Study Notes: A Nanobody Against an Antidote Protein from Alphaproteobacteria

One tryptophan stands out on this target: it is the only one in the chain, and it offers a broad aromatic surface among charged neighbors. The target is a putative addiction module antidote protein from Alphaproteobacteria, and the sequence shown may be one domain of it. Proteins of this kind typically neutralize a partner toxin made by the same cell. The binder is a nanobody, a single antibody domain that reaches its target mainly through three loops, CDR1, CDR2 and CDR3. Every structure and every binding outcome below is computed, not measured, so whether any of these designs binds in reality is unknown.

Target sequence: MPIKTTKWNLEEHFTTPESQRALLDDALETGDAGHIANAIGIIARARGITEVAEQAGVTRMALYKGLTKDGDPKLSTVLGVLEALGYKLTAKAA
Starting nanobody: QVQLVESGGGLVQPGGSLRLSCAASGIELDIGEAGWYRQAPGKQRELVARSSYAGNTKYADSVKGRFTISRDNDKSTVYLQMNSLKPEDTAVYYCNIDIIFIDNGDVTESWGQGTQVTVSS

A model of the two together, with the target as the first chain:
């Protein structure tokens, strides 16, 4: 049976590195900034937003607000968060 | 409005145990990242333990192996089990919770008022 989820229950479904990587990869494949920001936010909150924010040089509240479907975080923030999460952005030809 | 209700502090002898709890009360809320900090007289407030929403934990080196943070998301409550207490654990303990409002997803940080833990022979 499908699991009922709410907006804030998504972190419970992405608790392993493998599921988190799959979420990020799926979001990146869409090419949609809101989906990508939201996916990164889910992972950051699952792993520990306090340490991620500290390493990225922003506040926890800035990440909660910016890493959502409606957020528009600076590229520097996104790169800092990805680095704190142990990810490295690369590009591949379409 | 959100209120945090801390309990479980008190006076205990060295080697004893205490269990702190911190319950968030309010309309339609959940808890995000939550933790415990402590402050002894004349010292800066320091992290004791934090737990992410997914249950990843971090502890101060001075409490590893003795303290355990846990959470009951259904009750919007976070706990700190403190075992093998030492006089240097004497402090006011504060819970800190990122409160998530379920209806719109807004997040606000909330601090408890503090509960005294005294470890003395």
């Amino acid at each position: 049976m499908p699991i009922k989820t709410t907006k804030w229950n998504l972190e419970e479904h992405f608790t392993t590195p493998e599921s988190q990587r799959a979420l990020l990869d799926d979001a990146l494949e869409t090419g949609d900034a809101g989906h990508i920001a939201n996916a990164i936010g889910i992972i950051a909150r699952a792993r520990g937003i306090t340490e991620v924010a500290e390493q990225a040089g922003v506040t926890r509240m800035a990440l909660y607000k910016g890493l959502t479907k409606d957020g528009d975080p600076k590229l520097s923030t996104v790169l800092g968060v990805l680095e704190a999460l142990g990810y490295k952005l690369t590009a591949k030809a379409a | 409005q959100v209120q945090l209700v801390e309990s479980g502090g008190g006076l205990v002898q060295p080697g004893g145990s205490l269990r702190l709890s911190c319950a968030a009360s309010g309309i339609e809320l959940d808890i995000g990242e939550a933790g415990w900090y402590r402050q002894a007289p004349g010292k800066q407030r320091e992290l004791v333990a934090r737990s992410s929403y997914a249950g990843n934990t971090k502890y101060a080196d001075s409490v590893k192996g003795r303290f355990t943070i846990s959470r009951d998301n259904d009750k919007s409550t976070v706990y700190l089990q403190m075992n093998s207490l030492k006089p240097e654990d004497t402090a006011v303990y504060y819970c800190n919770i990122d409160i998530i409002f379920i209806d719109n997803g807004d997040v606000t940080e909330s601090w408890g008022q503090g509960t005294q833990v005294t470890v003395s022979s």

Residues are numbered sequentially along each chain as shown. The tryptophan is Trp8 of the target, and in the starting model the binder's Ile100 and Val107, both in CDR3, lie against it. Nearby are the target's acidic Glu11 and Glu12, faced by the binder's Tyr53 in CDR2. Elsewhere, binder Glu33 in CDR1 hydrogen-bonds around target Ile49 and Thr50, while binder Asp98 and Glu109 in CDR3 form salt bridges with target Arg60. At each step, try to guess the outcome before reading the answer. The working design is the best one so far, and it begins as the starting nanobody.

1. What happens when two CDR3 residues of the binder, Asp98 and Phe101, change together through the replacements D98W and F101D? Prediction: predicted affinity falls by a wide margin, and the working design stays as it was. Asp98 had a salt bridge with target Arg60 and both touched and hydrogen-bonded Tyr64; Phe101 made only slight contact with Trp8. The new complex is not modelled reliably enough to read its contacts. A likely reason is that tryptophan has no negative charge to offer Arg60, though the two replacements are not separated.

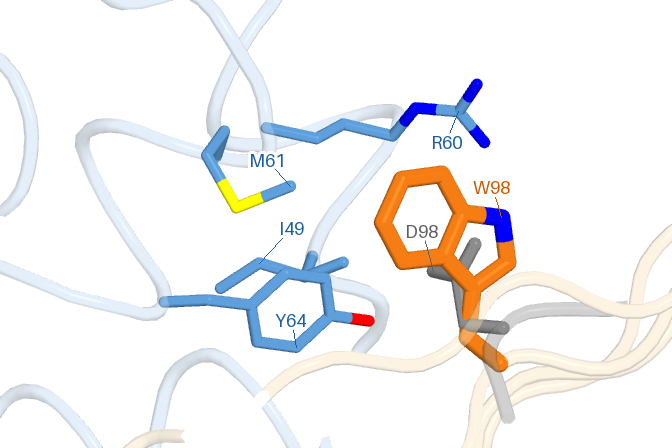
Close-up of D98W, with the old side chain in gray, the new one in orange and target residues Ile49, Arg60, Met61 and Tyr64 in blue. Dashes in these pictures mark polar contacts in a single prediction; only those that persist from model to model count as bonds in the text.

2. Binder Ser52 sits in CDR2. How does the design fare with the single replacement S52R? Prediction: the modelled interface deteriorates, and Ser52 is kept. In the working design this small side chain hydrogen-bonds to the backbone of target Ala46. The model gives no dependable position for the arginine, so its contacts remain unknown. One plausible reason is charge: target Arg45 and Arg47 flank Ala46, and another positive group is poorly suited to that setting.

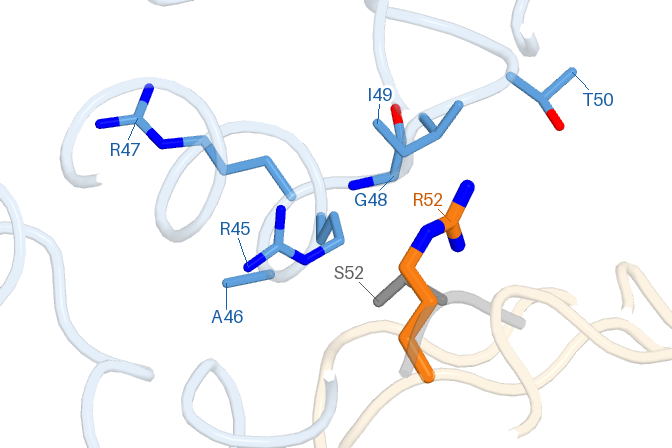
Close-up of S52R, with target residues Arg45, Ala46, Arg47, Gly48, Ile49 and Thr50.

3. Now CDR2 and CDR3 change at once, through Y53K and D98Y. Does the pair help or hurt? Prediction: the pair is predicted to impair binding, so neither replacement is carried forward. Tyr53 touched target Glu11 and Glu12 and hydrogen-bonded to Glu12, while Asp98 held Arg60 and Tyr64. The new arrangement is too uncertain to interpret. Lysine's positive charge should suit the two glutamates, so the likelier cost is the loss of Asp98's negative charge opposite Arg60, but this step cannot prove it.

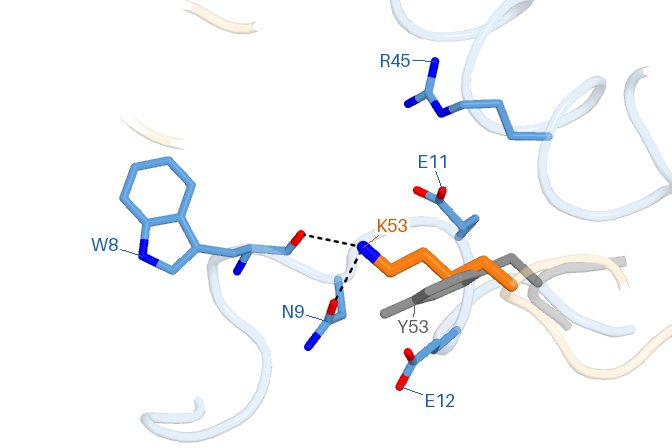
Close-up of Y53K, with target residues Trp8, Asn9, Glu11, Glu12 and Arg45.

4. What follows from pairing D30R, in CDR1, with Y53F, in CDR2? Prediction: predicted affinity rises, and both replacements enter the working design. Asp30 had only brushed target Asn9. Arg30 now lies against Trp8, hydrogen-bonds to its backbone and to Asn9, and forms a salt bridge with Glu12. Phe53 still touches Glu11 and Glu12 but gives up the tyrosine's hydrogen bond to Glu12, and binder Asn56 gains contact with Arg47. The gain plausibly reflects a positive side chain meeting an acidic patch, although the pair was tested only together.

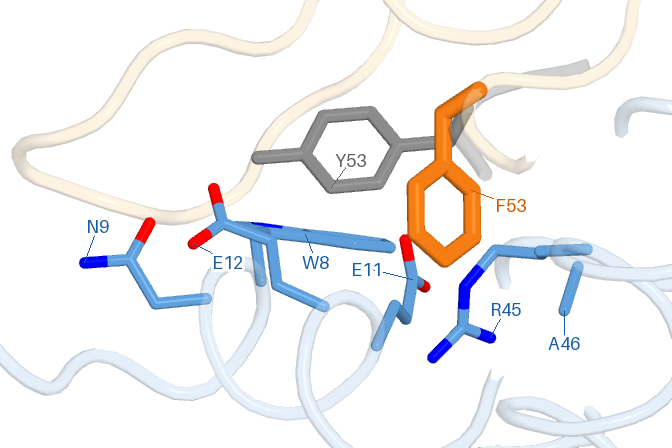
Close-up of Y53F, with target residues Trp8, Asn9, Glu11, Glu12, Arg45 and Ala46.

5. Consider two more CDR3 replacements made together, D98Q and G105M. Where does predicted binding go? Prediction: the modelled interface deteriorates badly, and the working design is unchanged. Asp98 was in place with its salt bridge to target Arg60 and its contacts with Tyr64, and the backbone of Gly105 hydrogen-bonded to Trp8. No trustworthy contacts can be read for the new pair. Glutamine is polar but uncharged, so it probably cannot replace the attraction to Arg60; how much the methionine adds to the damage is unresolved.

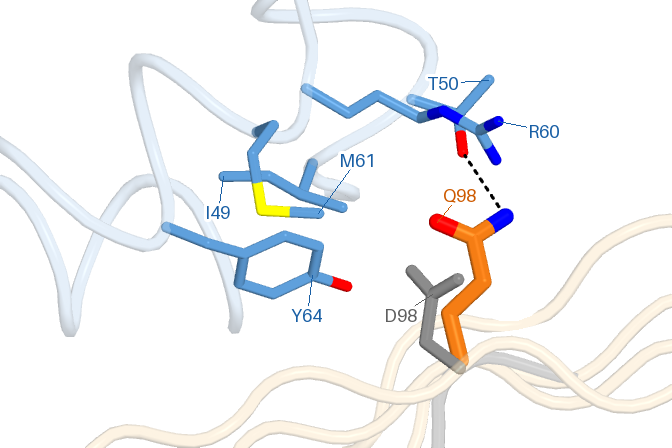
Close-up of D98Q, with target residues Ile49, Thr50, Arg60, Met61 and Tyr64.

6. Arg30 in CDR1 and Arg50 in CDR2 are both positive. What if they become R30F and R50E? Prediction: predicted affinity drops steeply, and both arginines remain. Arg30 was engaged with target Trp8, Asn9 and Glu12. Arg50 touched and hydrogen-bonded to Thr50, with the like-charged Arg60 close by. The changed complex has no reliable model. Phenylalanine could still meet Trp8 but cannot pair with Glu12, which may explain part of the loss; the share due to R50E is unknown.

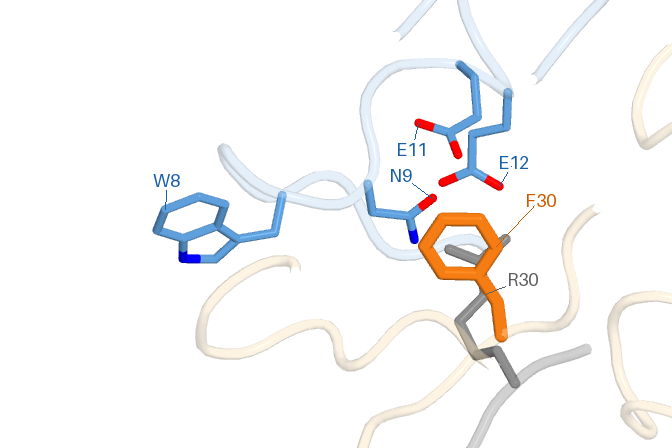
Close-up of R30F, with target residues Trp8, Asn9, Glu11 and Glu12.

7. Binder Ile31, in CDR1, swaps one nonpolar side chain for another of the same size through I31L. Does so mild a change matter? Prediction: it is predicted to improve binding, and Leu31 joins the working design. The contacts do not explain why. Neither the isoleucine nor the leucine has a lasting contact with the target here, and the only recorded difference is that binder Phe53 no longer touches Glu12. As a lone replacement, though, the predicted gain does belong to I31L.

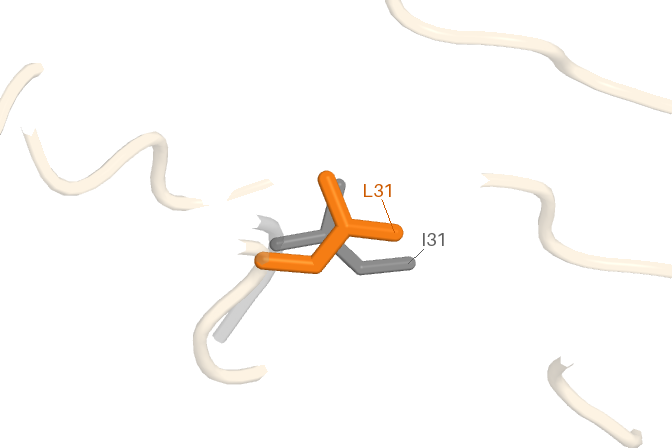
Close-up of I31L, where no target residue is close enough to be drawn.

8. How does the design respond when R30S, in CDR1, is combined with A54G, in CDR2? Prediction: predicted affinity falls sharply, and both are dropped. Arg30 lay against target Trp8, hydrogen-bonded to its backbone and paired with Glu11; Ser30 keeps only a faint touch on Trp8. Ala54 was settled against Thr15 and Ala46, whereas Gly54 makes only slight contacts there and at Arg45. Phe53 regains Glu12 but loses Arg45 and Ala46, and Asn56 shifts its hydrogen bond from the backbone of Ala46 to that of Arg47. A short, uncharged serine probably cannot replace arginine beside the acidic patch.

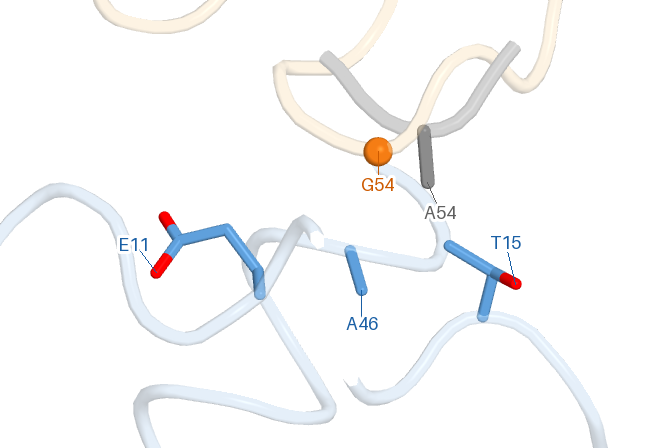
Close-up of A54G, with target residues Glu11, Thr15 and Ala46.

9. Two acidic positions change next: E33L in CDR1 and D98N in CDR3. What is the effect? Prediction: the modelled interface deteriorates greatly, and both acids stay. Glu33 touched target Gly48 and Ile49, hydrogen-bonded to the backbone of Ile49 and Thr50, and also bonded to Thr50 itself. Asp98 held Arg60 and Tyr64. The new contacts cannot be read with confidence. Both replacements remove a negative charge, and leucine is nonpolar as well, so lost polar and ionic contacts are a reasonable explanation for the pair.

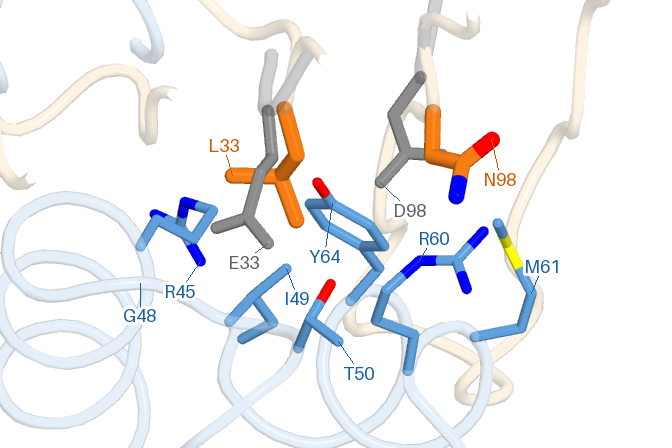
Close-up of E33L and D98N, laid onto the earlier design's pose, with target residues Arg45, Gly48, Ile49, Thr50, Arg60, Met61 and Tyr64.

10. Binder Glu28, in CDR1, is shortened with its charge retained, through E28D. Is there a cost or a benefit? Prediction: predicted affinity is essentially unchanged, and the working design keeps Glu28. Neither the glutamate nor the aspartate makes a lasting contact with the target. That fits the flat result: a small change of length, with no change of charge, at a residue that is not engaged would be expected to do little.

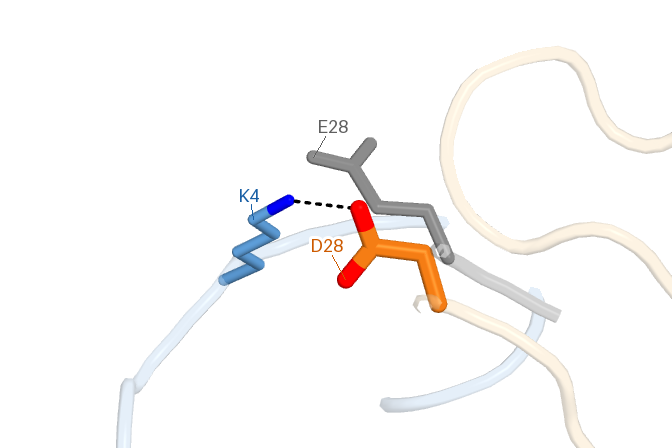
Close-up of E28D, with target residue Lys4.

11. Four CDR3 replacements arrive together: I100Y, F101D, D106G and V107A. Which way does the design move? Prediction: the group is predicted to improve binding, and all four are carried forward. Ile100 had touched target Trp8, while Tyr100 instead meets Arg45 and Tyr64. Residue 101 has no lasting contact before or after. Asp106 had none either, but Gly106 forms a backbone-to-backbone hydrogen bond with Tyr64. Ala107 keeps the valine's contacts with Met61 and Tyr64. Tyrosine's larger aromatic side chain may help, but this step alone cannot divide the credit among the four.

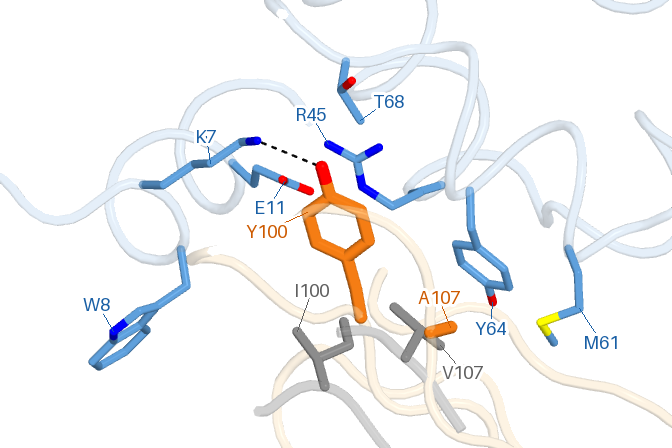
Close-up of I100Y and V107A, with target residues Lys7, Trp8, Glu11, Arg45, Met61, Tyr64 and Thr68.

12. What if F53Y restores the starting residue in CDR2 while A107D changes CDR3? Prediction: predicted affinity falls heavily, so Phe53 and Ala107 remain. Tyr53 gains a hydrogen bond to target Glu11 and still touches Arg45 and Ala46. Asp107 keeps Tyr64 but loses Met61. Around them, Glu33 trades contact with Ile49 for Thr50, Ser52 reaches Arg47, and Ala54 gains a backbone-to-backbone hydrogen bond with Ala46; Asn56 loses its hydrogen bond to the backbone of Ala46, and Gly106 loses its bond with Tyr64. A charged aspartate is probably a poor match for nonpolar Met61, though F53Y may contribute too.

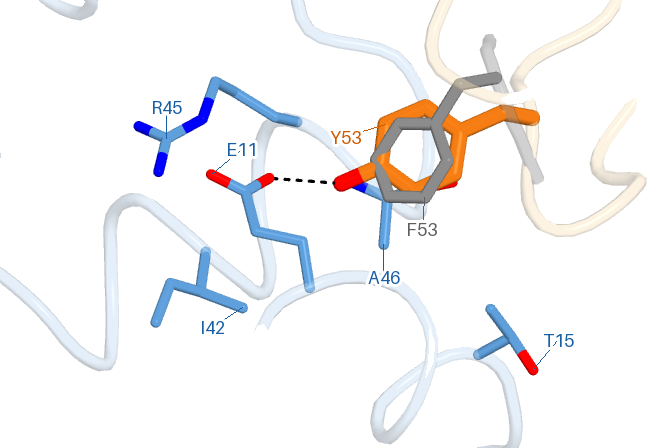
Close-up of F53Y, with target residues Glu11, Thr15, Ile42, Arg45 and Ala46.

13. One replacement in CDR1, L31W, one in CDR2, S52Y, and two in CDR3, G105N and G106D, are made at once. Do they add up? Prediction: the modelled interface deteriorates by a large margin, and none is kept. In the working design Leu31 now touches target Trp8; Trp31 moves to Lys7, Asn9 and Glu12. Tyr52 meets Arg47 and Gly48 but loses Ser52's hydrogen bond to the backbone of Ala46. Asn105 touches Thr68 more firmly than Gly105 did, and Asp106 gains a salt bridge with Lys65 in place of Gly106's backbone bond with Tyr64. The whole binder shifts: Glu33 reaches Thr50, Phe53 trades Arg45 for Glu12 and Thr15, Arg50 moves away from Arg60, and Asn56 loses its bond to Ala46. The new contacts apparently do not repay this disruption, but no single culprit is identified.

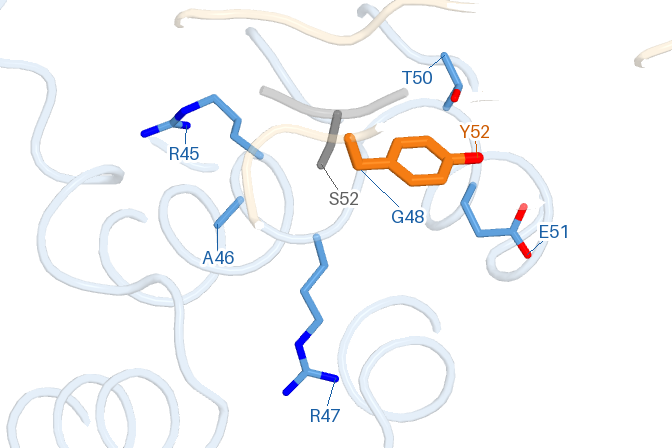
Close-up of S52Y, with target residues Arg45, Ala46, Arg47, Gly48, Thr50 and Glu51.

14. Tyr100 in CDR3 came in as part of a group. What does Y100I, made alone, show? Prediction: it is predicted to impair binding, and Tyr100 stays. The tyrosine touches target Arg45 and Tyr64; the isoleucine retains only Tyr64. Losing the aromatic ring beside Arg45 is a plausible cause. Because nothing else changes, this comparison supports Tyr100 in its own right within the working design.

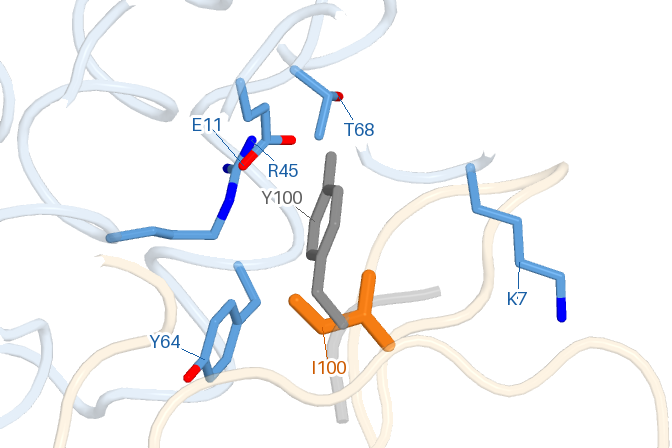
Close-up of Y100I, with target residues Lys7, Glu11, Arg45, Tyr64 and Thr68.

15. Larger or more nonpolar side chains enter two loops through E33M, in CDR1, and A54L, in CDR2. Is that an advantage? Prediction: predicted affinity declines severely, and both originals are retained. Glu33 had its hydrogen bonds around target Ile49 and Thr50 and its contact with Gly48, while Ala54 fitted against Thr15 and Ala46. The new contacts are not dependable. Nonpolar methionine is unlikely to replace the glutamate's hydrogen bonds, but the leucine could be harmful as well.

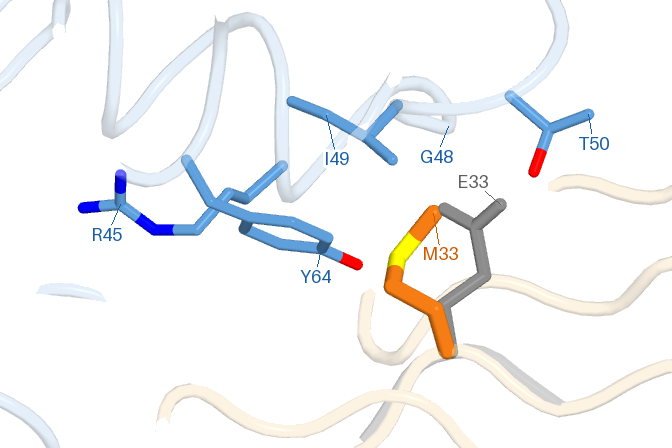
Close-up of E33M, laid onto the earlier design's pose, with target residues Arg45, Gly48, Ile49, Thr50 and Tyr64.

16. Four replacements span all three loops: R30K and L31W in CDR1, R50S in CDR2 and G105S in CDR3. What is the net effect? Prediction: predicted affinity falls, less drastically than in some earlier steps, and none is adopted. Lys30 keeps the salt bridge with target Glu12, and Trp31 adds Glu11 and Glu12 to the leucine's contact with Trp8. Ser50 still touches Thr50 but loses its hydrogen bond, while leaving Arg60 without a like-charged neighbor. Ser105 sits more firmly against Thr68. Binder Tyr37 gains a hydrogen bond to Arg60 and Leu47 touches Thr50, yet Gly106 loses its backbone bond with Tyr64. With gains and losses this mixed, the contacts do not settle the cause.

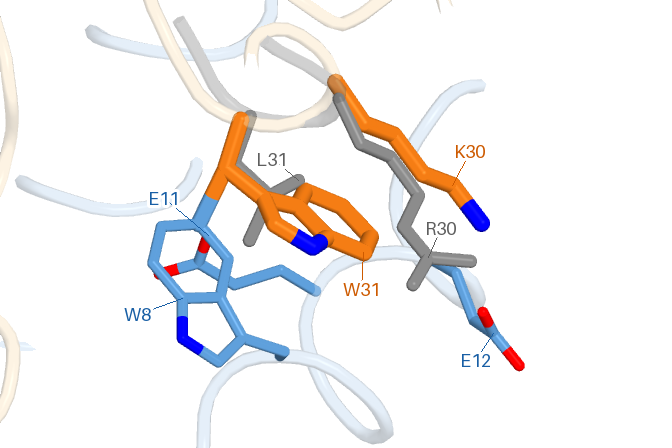
Close-up of L31W and R30K, with target residues Trp8, Glu11 and Glu12.

17. What comes of F53H and A54N in CDR2 joined with D98Y and E109Q in CDR3? Prediction: the modelled interface deteriorates profoundly, and the working design stands. Phe53 touched target Glu11, Arg45 and Ala46; Ala54 touched Thr15 and Ala46; Asp98 and Glu109 both formed salt bridges with Arg60, and Asp98 also engaged Tyr64. No reliable new contacts are available. Removing both negative partners of Arg60 is a likely contributor, although the CDR2 replacements cannot be excluded.

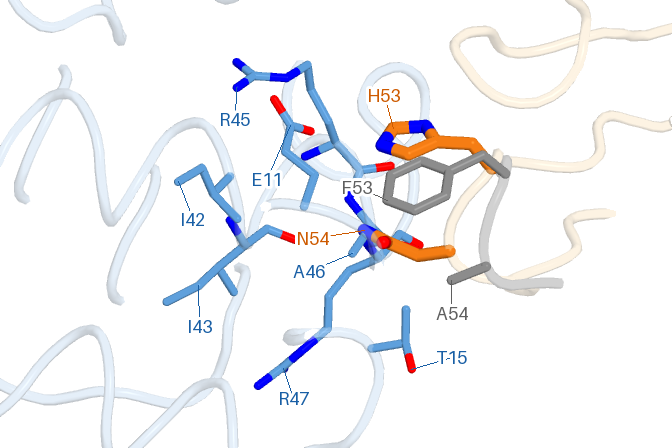
Close-up of F53H and A54N, laid onto the earlier design's pose, with target residues Glu11, Thr15, Ile42, Ile43, Arg45, Ala46 and Arg47.

18. Finally for CDR1, R30Y and E33Q are made as a pair. Can these polar side chains stand in for charged ones? Prediction: the pair is predicted to impair binding, and both replacements are rejected. Tyr30 touches target Thr6 and Trp8 but gives up the salt bridge with Glu12. Gln33 keeps Ile49 and its hydrogen bonds at Thr50, but loses Gly48 and the bond to the backbone of Ile49. Arg50 swaps its hydrogen bond to Thr50, and its place near Arg60, for a salt bridge with Glu51. Phe53 trades Arg45 for Glu12, and the backbone of Asn104 bonds to Lys65. Lost charge at residue 30 is a plausible factor, not an isolated one.

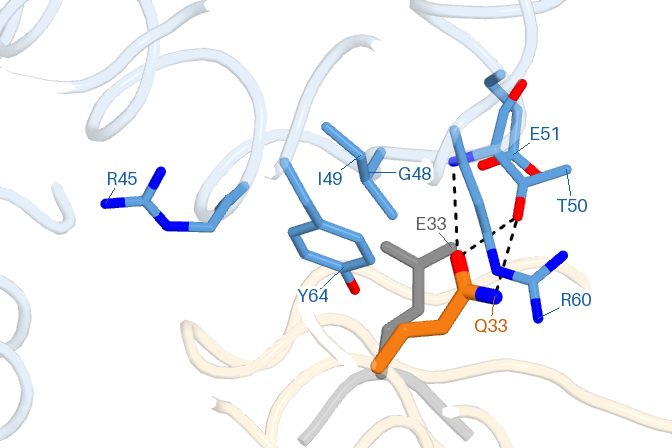
Close-up of E33Q, with target residues Arg45, Gly48, Ile49, Thr50, Glu51, Arg60 and Tyr64.

The best design overall is the one reached at step 11. It differs from the starting nanobody by D30R, I31L, Y53F, I100Y, F101D, D106G and V107A. Its predicted affinity is far better than the start's, though the model of its interface is only moderately confident.

Final nanobody: QVQLVESGGGLVQPGGSLRLSCAASGIELRLGEAGWYRQAPGKQRELVARSSFAGNTKYADSVKGRFTISRDNDKSTVYLQMNSLKPEDTAVYYCNIDIYDIDNGGATESWGQGTQVTVSS

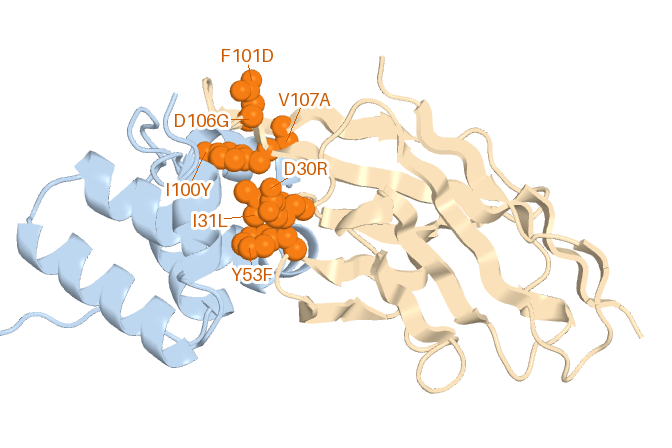
The whole final complex, with the target in pale blue, the binder in pale orange and the side chains that differ from the start as orange spheres.

What does this target want from a binder? The predictions favor matching its charges first. Opposite target Arg60, they favor acids at binder positions 98 and 109: every design that replaces Asp98, whether with an aromatic or an uncharged polar residue, is predicted to be worse, though always alongside another change. Glu109 was replaced only once, within a group. Near target Glu11 and Glu12, a positive residue at position 30 is favored, and arginine has the best support. Lysine keeps the salt bridge but appeared only in a losing group, so it is not ruled out.

At position 33, the predictions favor glutamate, which hydrogen-bonds around target Ile49 and Thr50; leucine, methionine and glutamine all appear in losing pairs. Close to target Ala46, small side chains are favored: serine at position 52, where arginine alone is predicted to hurt, and alanine at 54, where glycine, leucine and asparagine all come with losses in combination. Phenylalanine at 53 belongs to the best design, but its advantage over tyrosine was never isolated. Arginine at 50 is likewise retained without a separate test.

Two single replacements give the clearest lessons. Leucine at 31 is favored over isoleucine, for reasons the contacts do not reveal, and tyrosine at 100 is favored over isoleucine, probably through its aromatic contact near target Arg45. Glycine at 106 and alanine at 107 are supported only as part of a successful group, and aspartate at 107 is best avoided, with the caution that it was tried beside another change. Glycine at 105 is also the safer choice, since its replacements appear only in losing groups. Position 28 seems tolerant of a shorter acid. Overall, the predictions advise against giving up charges that face opposite charges, adding bulk beside Ala46, or assuming that extra contacts will mean stronger binding.